The starting design is an antibody Fv modelled against UPF0235 protein E6H02_09830 from the Terrabacteria group, with loops from both chains gathered around the end of a target helix.

Target sequence: MKLLTGRMRVSVHVTPRARRAGIDRVEHNRFRVAVTAPPREGLANKAVVELLAEYFHVPRSRVRIIRGQAGRRKIVEISE

Starting design: VH: QVQLQESGAELVRPGASVKLSCKASGYTFTFYYMNWVKQRPGQGLEWIGNIDPKDGETNYNQKFKDKATLTVDKSSNTAYIQLSSPTSEDSAVYYCTRPGPELSYWGQGTTLTVSA VL: DIQLTQSPALMSASPGEKVTMTCSASSSVYFMYWYQQKPRSSPKPWIYLTSNLVSGVPARFSGSGSGTSYSLTISSMEAEDAATYYCQQSKSGRLTFGGGTKLELK

The predicted pose of the binder on its target:
């Protein structure tokens, strides 16, 4: 997947409290993300942002959850 | 399509500051870190540091913080490394590299020779 | 910064032998990357995100691991596989490389 336009949105299905962190791309713009953090007080969300930033090799500021902050299914924007 | 084109080989005398370049094309330059890596003859790979091309913020390997200065020119999609007060220890190949999720792109390397 | 220790530093294998080399991190990382380098050539990306082969890399290569322990395996050595292999991590945007494993054809 290329970020030639400098912006993309991906859907993410999150599994909190996983034994190990992990990320799988299931389609071009769809990811399954496992985090060890619990699903409370933004801890899982912070872990999702960190893992996606690592996956894409971008500064964390490029990664933002734009929808689904409270749920397991999220839309994440990776942009300039 | 993604290309990192580095500047040509340099031969310098000790102490003569030198600036190497890496011109990026085929992707959004400001989106990814640009990294620099040093390899001395017969030696392994050393990370020098990186730069966020959007705002110019840098992260350095502590070993290189007083040796290397990383900059970018966003208008030309070019990253630079400047080496201060070169010595024979700075003779190496210098690579620029832009990591990505499925492929890291590397420049062809610039050989710097610091003659005694 | 996270130190990566590759083992062994030097090894040899005959054609057809299974080869395994390791990369140990001083603290946990999310992903490991591997590069192949031959003399007088730049490093080539070989394995990304721990276990994915870069396009064009032969299927006899595999990568595995998690946490602090990672490996690169060649199921059946071929002459063209003789090279130096480097592991690399990038946690928190800071790269470090292993010292390399030089693999020679026996």

Numbering is sequential along each chain. Heavy-chain Phe31 nestles among target Val58, Arg62, Ile78 and their neighbours, while heavy-chain Asp52 forms a salt bridge with Arg62. Heavy-chain Pro101 rests on target Tyr55 and Phe56. Light-chain Tyr30 and Phe31 lie against target Glu54, and light-chain Tyr33 hydrogen-bonds to target His57. All structures and effects on binding described here are computed predictions, not laboratory measurements.

## Variant 1

Changing heavy-chain tyrosine 32 to phenylalanine and light-chain serine 92 to tyrosine leaves the design about level with the parent sequence, meaning the best design so far. Phe32 still touches target Val58, so the hydroxyl appears dispensable. Tyr92 trades a backbone hydrogen bond to target Glu54 for packing on Glu50. Neither change is kept.

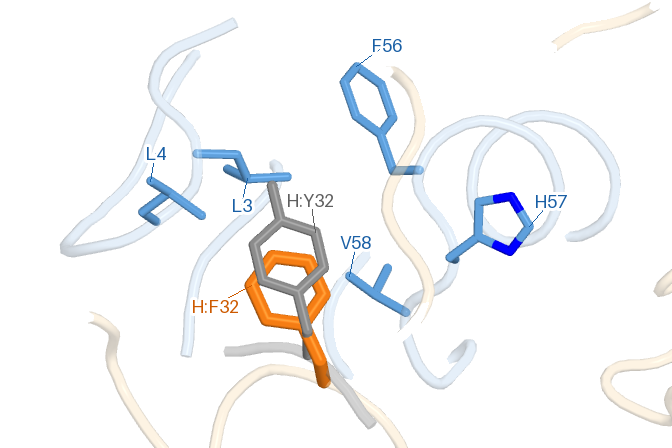
Heavy-chain tyrosine 32 (gray) to phenylalanine (orange), with target Phe56, His57 and Val58 in blue. Here and below, any dashes link polar atoms that lie close in one sampled model; some don't hold up in repeat predictions, and the text doesn't count them.

## Variant 2

With heavy-chain tyrosine 32 to asparagine and light-chain tyrosine 30 to glycine, the design ranks lower. Asn32 only grazes target Val58, and Gly30 gives up packing on target Ala21, Leu51 and Glu54. New hydrogen bonds, including one from the Gly30 backbone to Glu54, apparently do not make up for removing both rings.

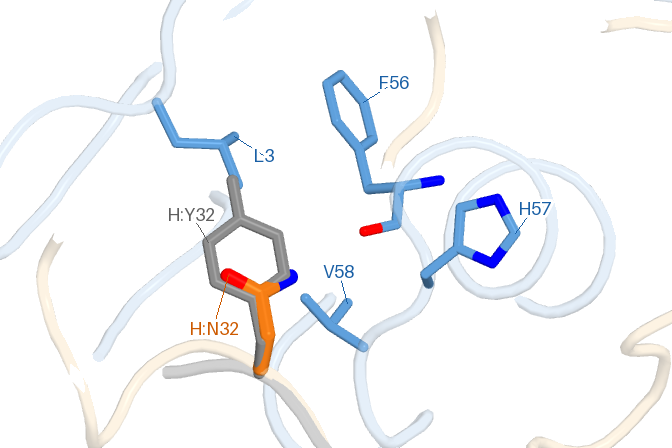
Heavy-chain tyrosine 32 to asparagine, beside target Phe56, His57 and Val58.

## Variant 3

Heavy-chain proline 101 to leucine, paired with light-chain phenylalanine 31 to isoleucine, ranks far worse. Both original residues press against target Tyr55, so the fit there may be disturbed, but the variant cannot be placed reliably enough to tell.

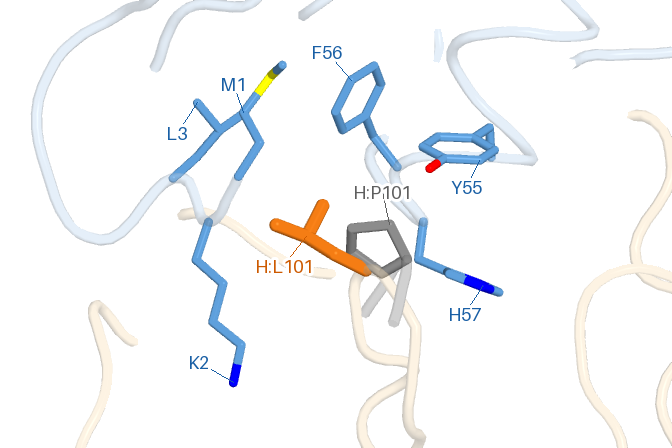
Heavy-chain proline 101 to leucine, near target Tyr55, Phe56 and His57.

## Variant 4

Changing heavy-chain tyrosine 32 to lysine and light-chain tyrosine 33 to phenylalanine is expected to reduce affinity. Lys32 exchanges packing on target Val58 for a hydrogen bond to the Phe56 backbone. Phe33, lacking a hydroxyl, loses the hydrogen bond and most of the contact with target His57. Either loss could matter.

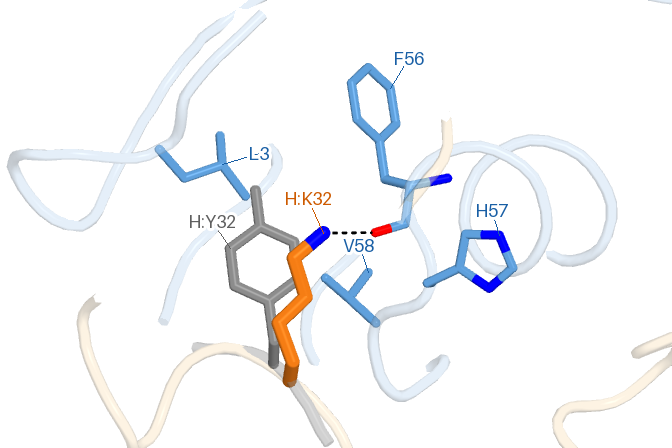
Heavy-chain tyrosine 32 to lysine, with target Phe56, His57 and Val58.

## Variant 5

Heavy-chain tyrosine 32 to histidine and proline 101 to phenylalanine together rank about the same as the parent sequence, which stays. His32 hydrogen-bonds to the backbone of target His57 instead of packing on Val58, and Phe101 keeps target Tyr55 but not Phe56. The new bond may offset the losses, which include the salt bridge from heavy-chain Glu102 to target Arg25.

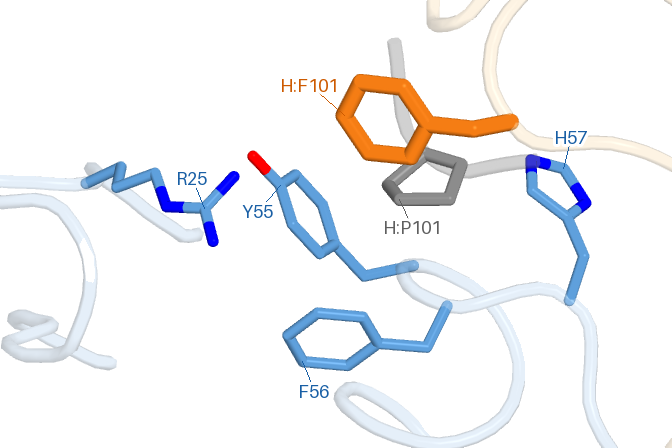
Heavy-chain proline 101 to phenylalanine, with target Arg25, Tyr55 and Phe56.

## Variant 6

Changing heavy-chain threonine 30 to serine and aspartate 52 to asparagine makes little difference to the ranking. Ser30 preserves the hydrogen bonds to target Arg62 and Glu80. Asn52 replaces the salt bridge to Arg62 with a hydrogen bond, suggesting that a neutral partner can suffice. Neither change is adopted.

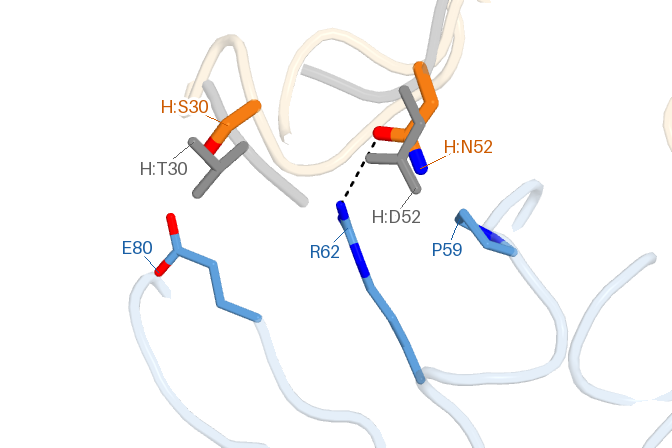
Heavy-chain threonine 30 to serine and aspartate 52 to asparagine, with target Pro59, Arg62 and Glu80.

## Variant 7

The combination of heavy-chain proline 101 to arginine and light-chain phenylalanine 31 to valine ranks far lower. No dependable binding arrangement emerges. Adding a charge and removing a ring plausibly spoils the largely nonpolar packing around target Tyr55.

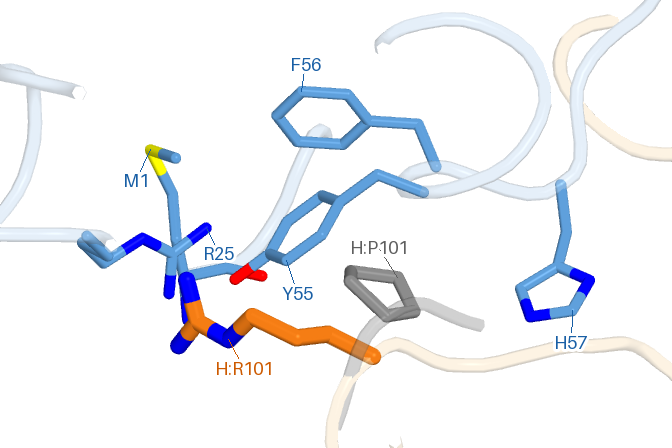
Heavy-chain proline 101 to arginine, overlaid on the parent pose near target Arg25, Tyr55 and Phe56.

## Variant 8

Heavy-chain phenylalanine 31 to tyrosine with proline 99 to alanine ranks worse. Tyr31 gains hydrogen bonds to target Gly6 and Glu80 but no longer packs against Val58, Arg62, Ile78 or Ser79. Ala99 retains the proline's contact with target His57. The added hydroxyl may draw the ring from its seat, although its effect is not isolated.

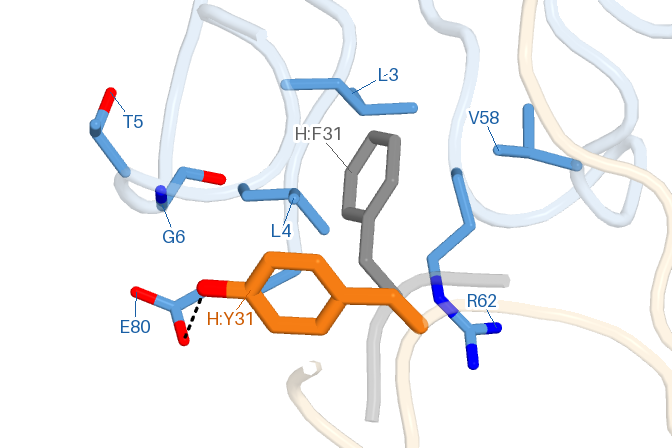
Heavy-chain phenylalanine 31 to tyrosine, among target Gly6, Val58, Arg62 and Glu80.

## Variant 9

Changing heavy-chain tyrosine 32 to glutamine and proline 101 to phenylalanine is expected to reduce affinity sharply. The original residues cover target Tyr55, Phe56 and Val58, while the new contacts are too uncertain to read. Variant 5 differs only in having histidine at position 32, so glutamine is the poorer choice alongside Phe101, perhaps because it lacks a ring.

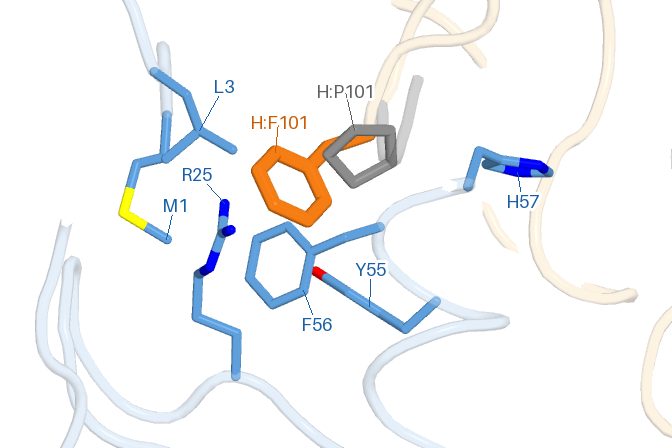
Heavy-chain proline 101 to phenylalanine, overlaid on the parent pose beside target Tyr55, Phe56 and His57.

## Variant 10

With heavy-chain lysine 54 to leucine and glycine 100 to methionine, the design ranks far worse, and its placement is unresolved. Leucine cannot supply the lysine's hydrogen bond to the backbone of target Glu80. Methionine may also crowd target Phe56 and His57, which the glycine just brushes.

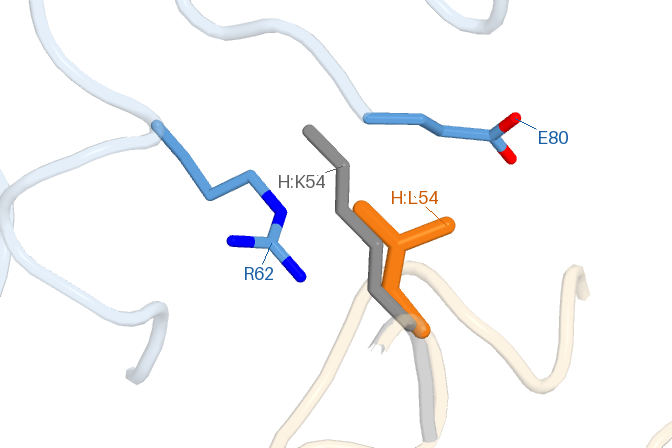
Heavy-chain lysine 54 to leucine, near target Arg62 and Glu80.

## Variant 11

Heavy-chain aspartate 55 to lysine, paired with light-chain phenylalanine 31 to leucine, ranks higher. Asp55 has no lasting target contact, and Lys55 only skims target Ser61. Leu31 keeps target Tyr55 while giving up Ile23 and Glu54. A close approach of like charges between heavy-chain Lys54 and target Arg62 disappears, which may help, though the contacts offer no clear explanation. Both changes enter the parent sequence.

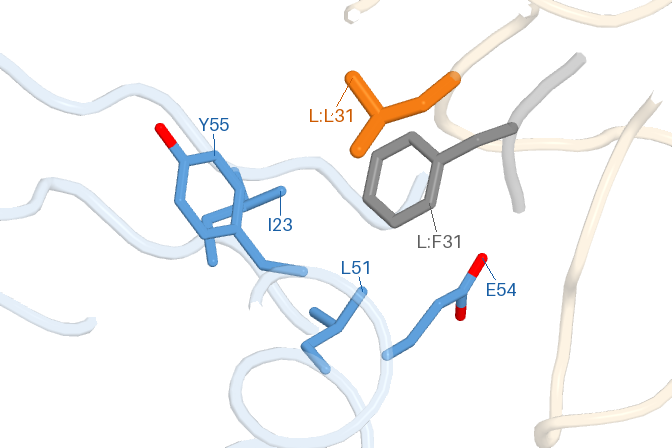
Light-chain phenylalanine 31 to leucine, with target Ile23, Glu54 and Tyr55.

## Variant 12

Changing heavy-chain tyrosine 33 to valine and lysine 54 to aspartate ranks far lower. Val33 still meets target Val58 and Pro59 and forms a backbone hydrogen bond with His57. Asp54 gains a salt bridge to target Arg62 but forfeits the bond to Glu80, and light-chain Tyr33 stops packing against His57. These losses and the smaller side chain at heavy-chain position 33 may outweigh the attractive charge pair.

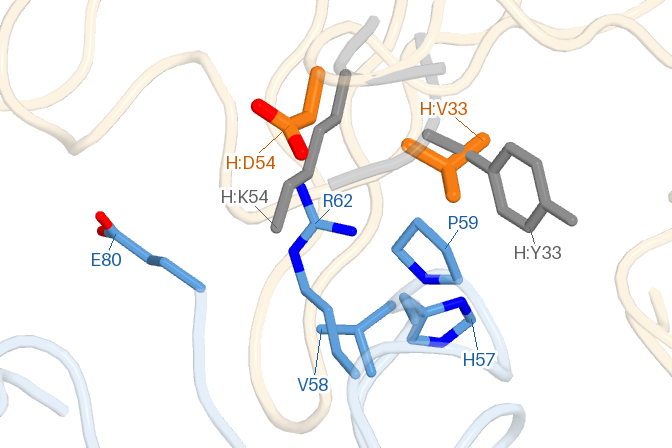
Heavy-chain tyrosine 33 to valine and lysine 54 to aspartate, with target His57, Pro59, Arg62 and Glu80.

## Variant 13

Heavy-chain threonine 28 to aspartate with aspartate 52 to tryptophan is expected to reduce affinity. Asp28 loses the hydrogen bond to target Glu80, possibly through repulsion, and Trp52 lies on target Pro59 and Arg62 without a salt bridge. The antibody shifts, gaining hydrogen bonds elsewhere but losing that from heavy-chain Thr30 to Arg62.

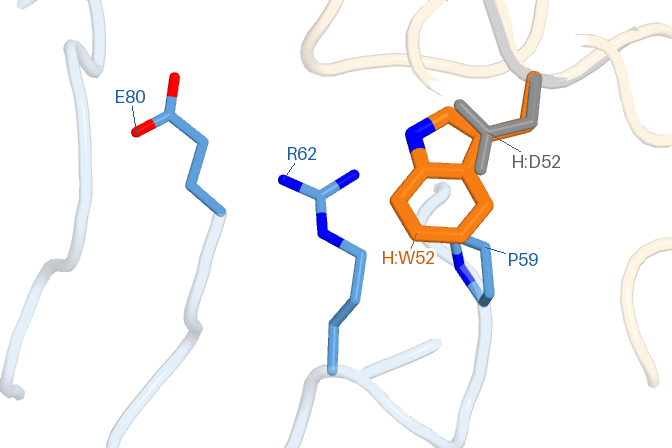
Heavy-chain aspartate 52 to tryptophan near target Pro59 and Arg62, with the parent overlaid on the new pose.

## Variant 14

After heavy-chain glutamate 102 to aspartate and light-chain lysine 91 to phenylalanine, the ranking is essentially unchanged. In both the current parent sequence and the variant, these positions scarcely reach target Arg25 and Glu54, respectively, which probably explains their tolerance. Neither change is retained.

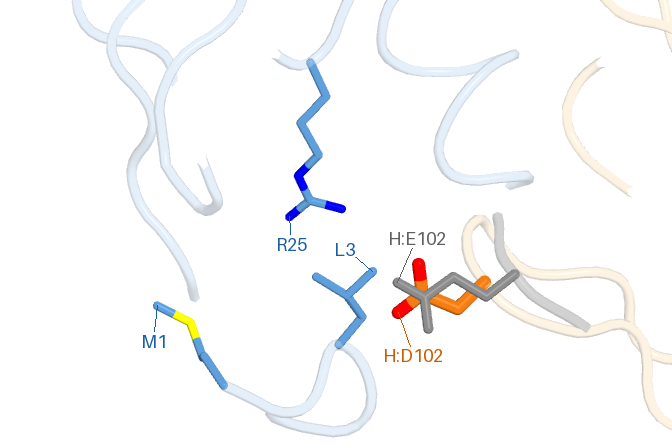
Heavy-chain glutamate 102 to aspartate, near target Met1, Leu3 and Arg25.

## Variant 15

Combining heavy-chain aspartate 52 to asparagine with light-chain serine 90 to aspartate ranks far worse and yields no trustworthy complex. Asn52 is tolerated in variant 6, so suspicion falls on Asp90. The original serine sits near target Glu54, which could repel a new carboxylate.

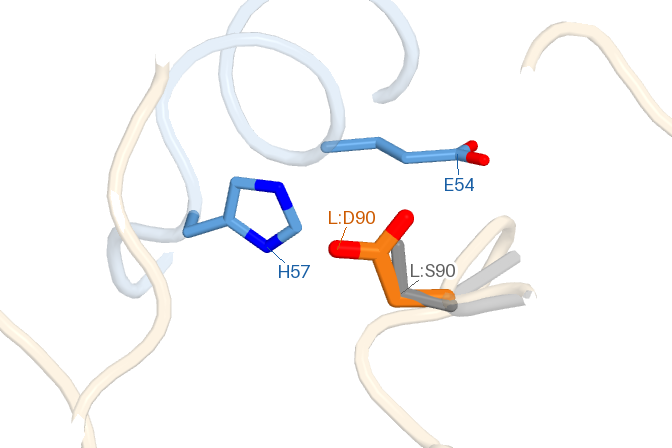
Light-chain serine 90 to aspartate, overlaid on the parent pose beside target Glu54 and His57.

## Variant 16

With heavy-chain glycine 100 to glutamate and light-chain serine 90 to tyrosine, the design ranks far lower. Glu100, like the glycine, makes little contact. Tyr90 now leans on target His57, while light-chain Tyr33 loses both its packing and its hydrogen bond there. Added bulk seems to displace a more useful interaction.

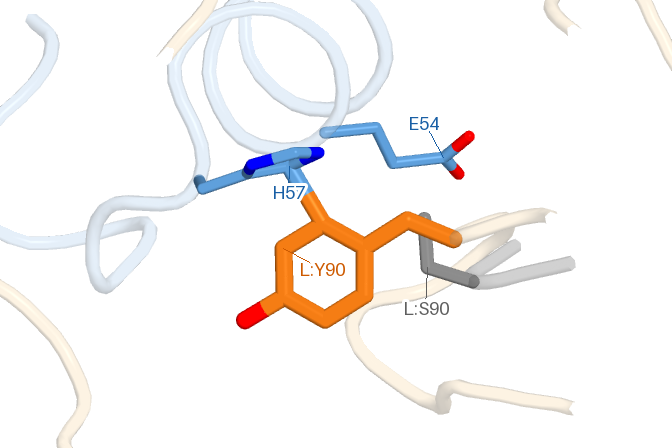
Light-chain serine 90 to tyrosine, with target Glu54 and His57.

## Variant 17

Changing heavy-chain threonine 28 to serine and light-chain tyrosine 30 to alanine is expected to enhance affinity. Ser28 keeps the hydrogen bond to target Glu80. Ala30 gives up most of the tyrosine's contact with target Ala21, Leu51 and Glu54, but light-chain Leu31 now reaches target Ile23. The smaller residue may let the loop settle, although neither change is tested alone. Both are carried forward.

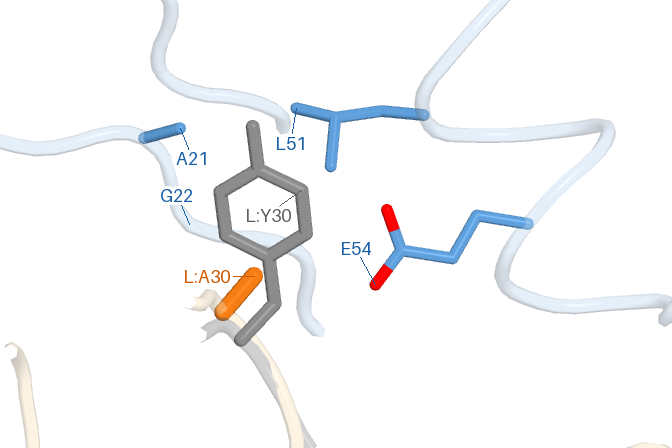
Light-chain tyrosine 30 to alanine, near target Ala21, Leu51 and Glu54.

## The resulting design

Variant 17 is the best overall and ranks far higher than the starting design. It carries heavy-chain Ser28 and Lys55 with light-chain Ala30 and Leu31, and its interface is predicted with confidence.

Final sequence: VH: QVQLQESGAELVRPGASVKLSCKASGYSFTFYYMNWVKQRPGQGLEWIGNIDPKKGETNYNQKFKDKATLTVDKSSNTAYIQLSSPTSEDSAVYYCTRPGPELSYWGQGTTLTVSA VL: DIQLTQSPALMSASPGEKVTMTCSASSSVALMYWYQQKPRSSPKPWIYLTSNLVSGVPARFSGSGSGTSYSLTISSMEAEDAATYYCQQSKSGRLTFGGGTKLELK

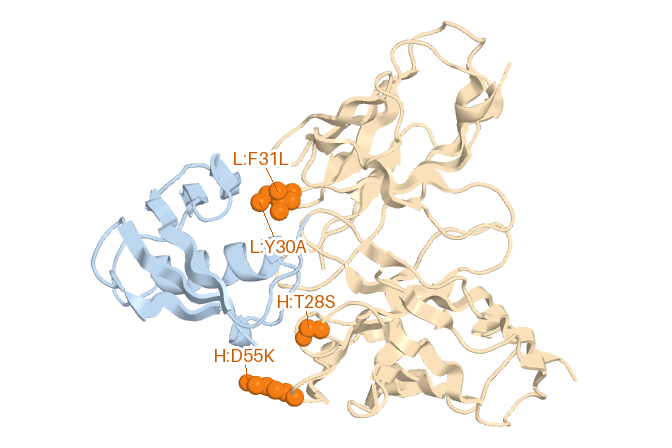
The final complex, with the target pale blue, the antibody pale orange and side chains that differ from the start as orange spheres.

Because the changes come in pairs, most preferences at single positions are inferences. Around target Val58, Pro59 and Ile78, the predictions favor heavy-chain rings: phenylalanine at 31, tyrosine at 33 and an aromatic residue at 32. For target Arg62 and Glu80, they favor small hydroxyl side chains at heavy-chain 28 and 30, aspartate or asparagine at 52, and lysine at 54.

Target His57 is best served in the models by light-chain Tyr33 and heavy-chain Pro99, with heavy-chain Gly100 and light-chain Ser90 left small and uncharged. Target Tyr55 and Ile23 suit nonpolar packing, supplied by heavy-chain Pro101 and light-chain Leu31 and Leu49, with alanine alongside at light-chain 30.

The predictions disfavor combinations that crowd target His57, add acidic groups near target Glu54 or Glu80, or put a beta-branched residue at light-chain 31. They generally favor preserving this central packing over trading it for an extra hydrogen bond or salt bridge.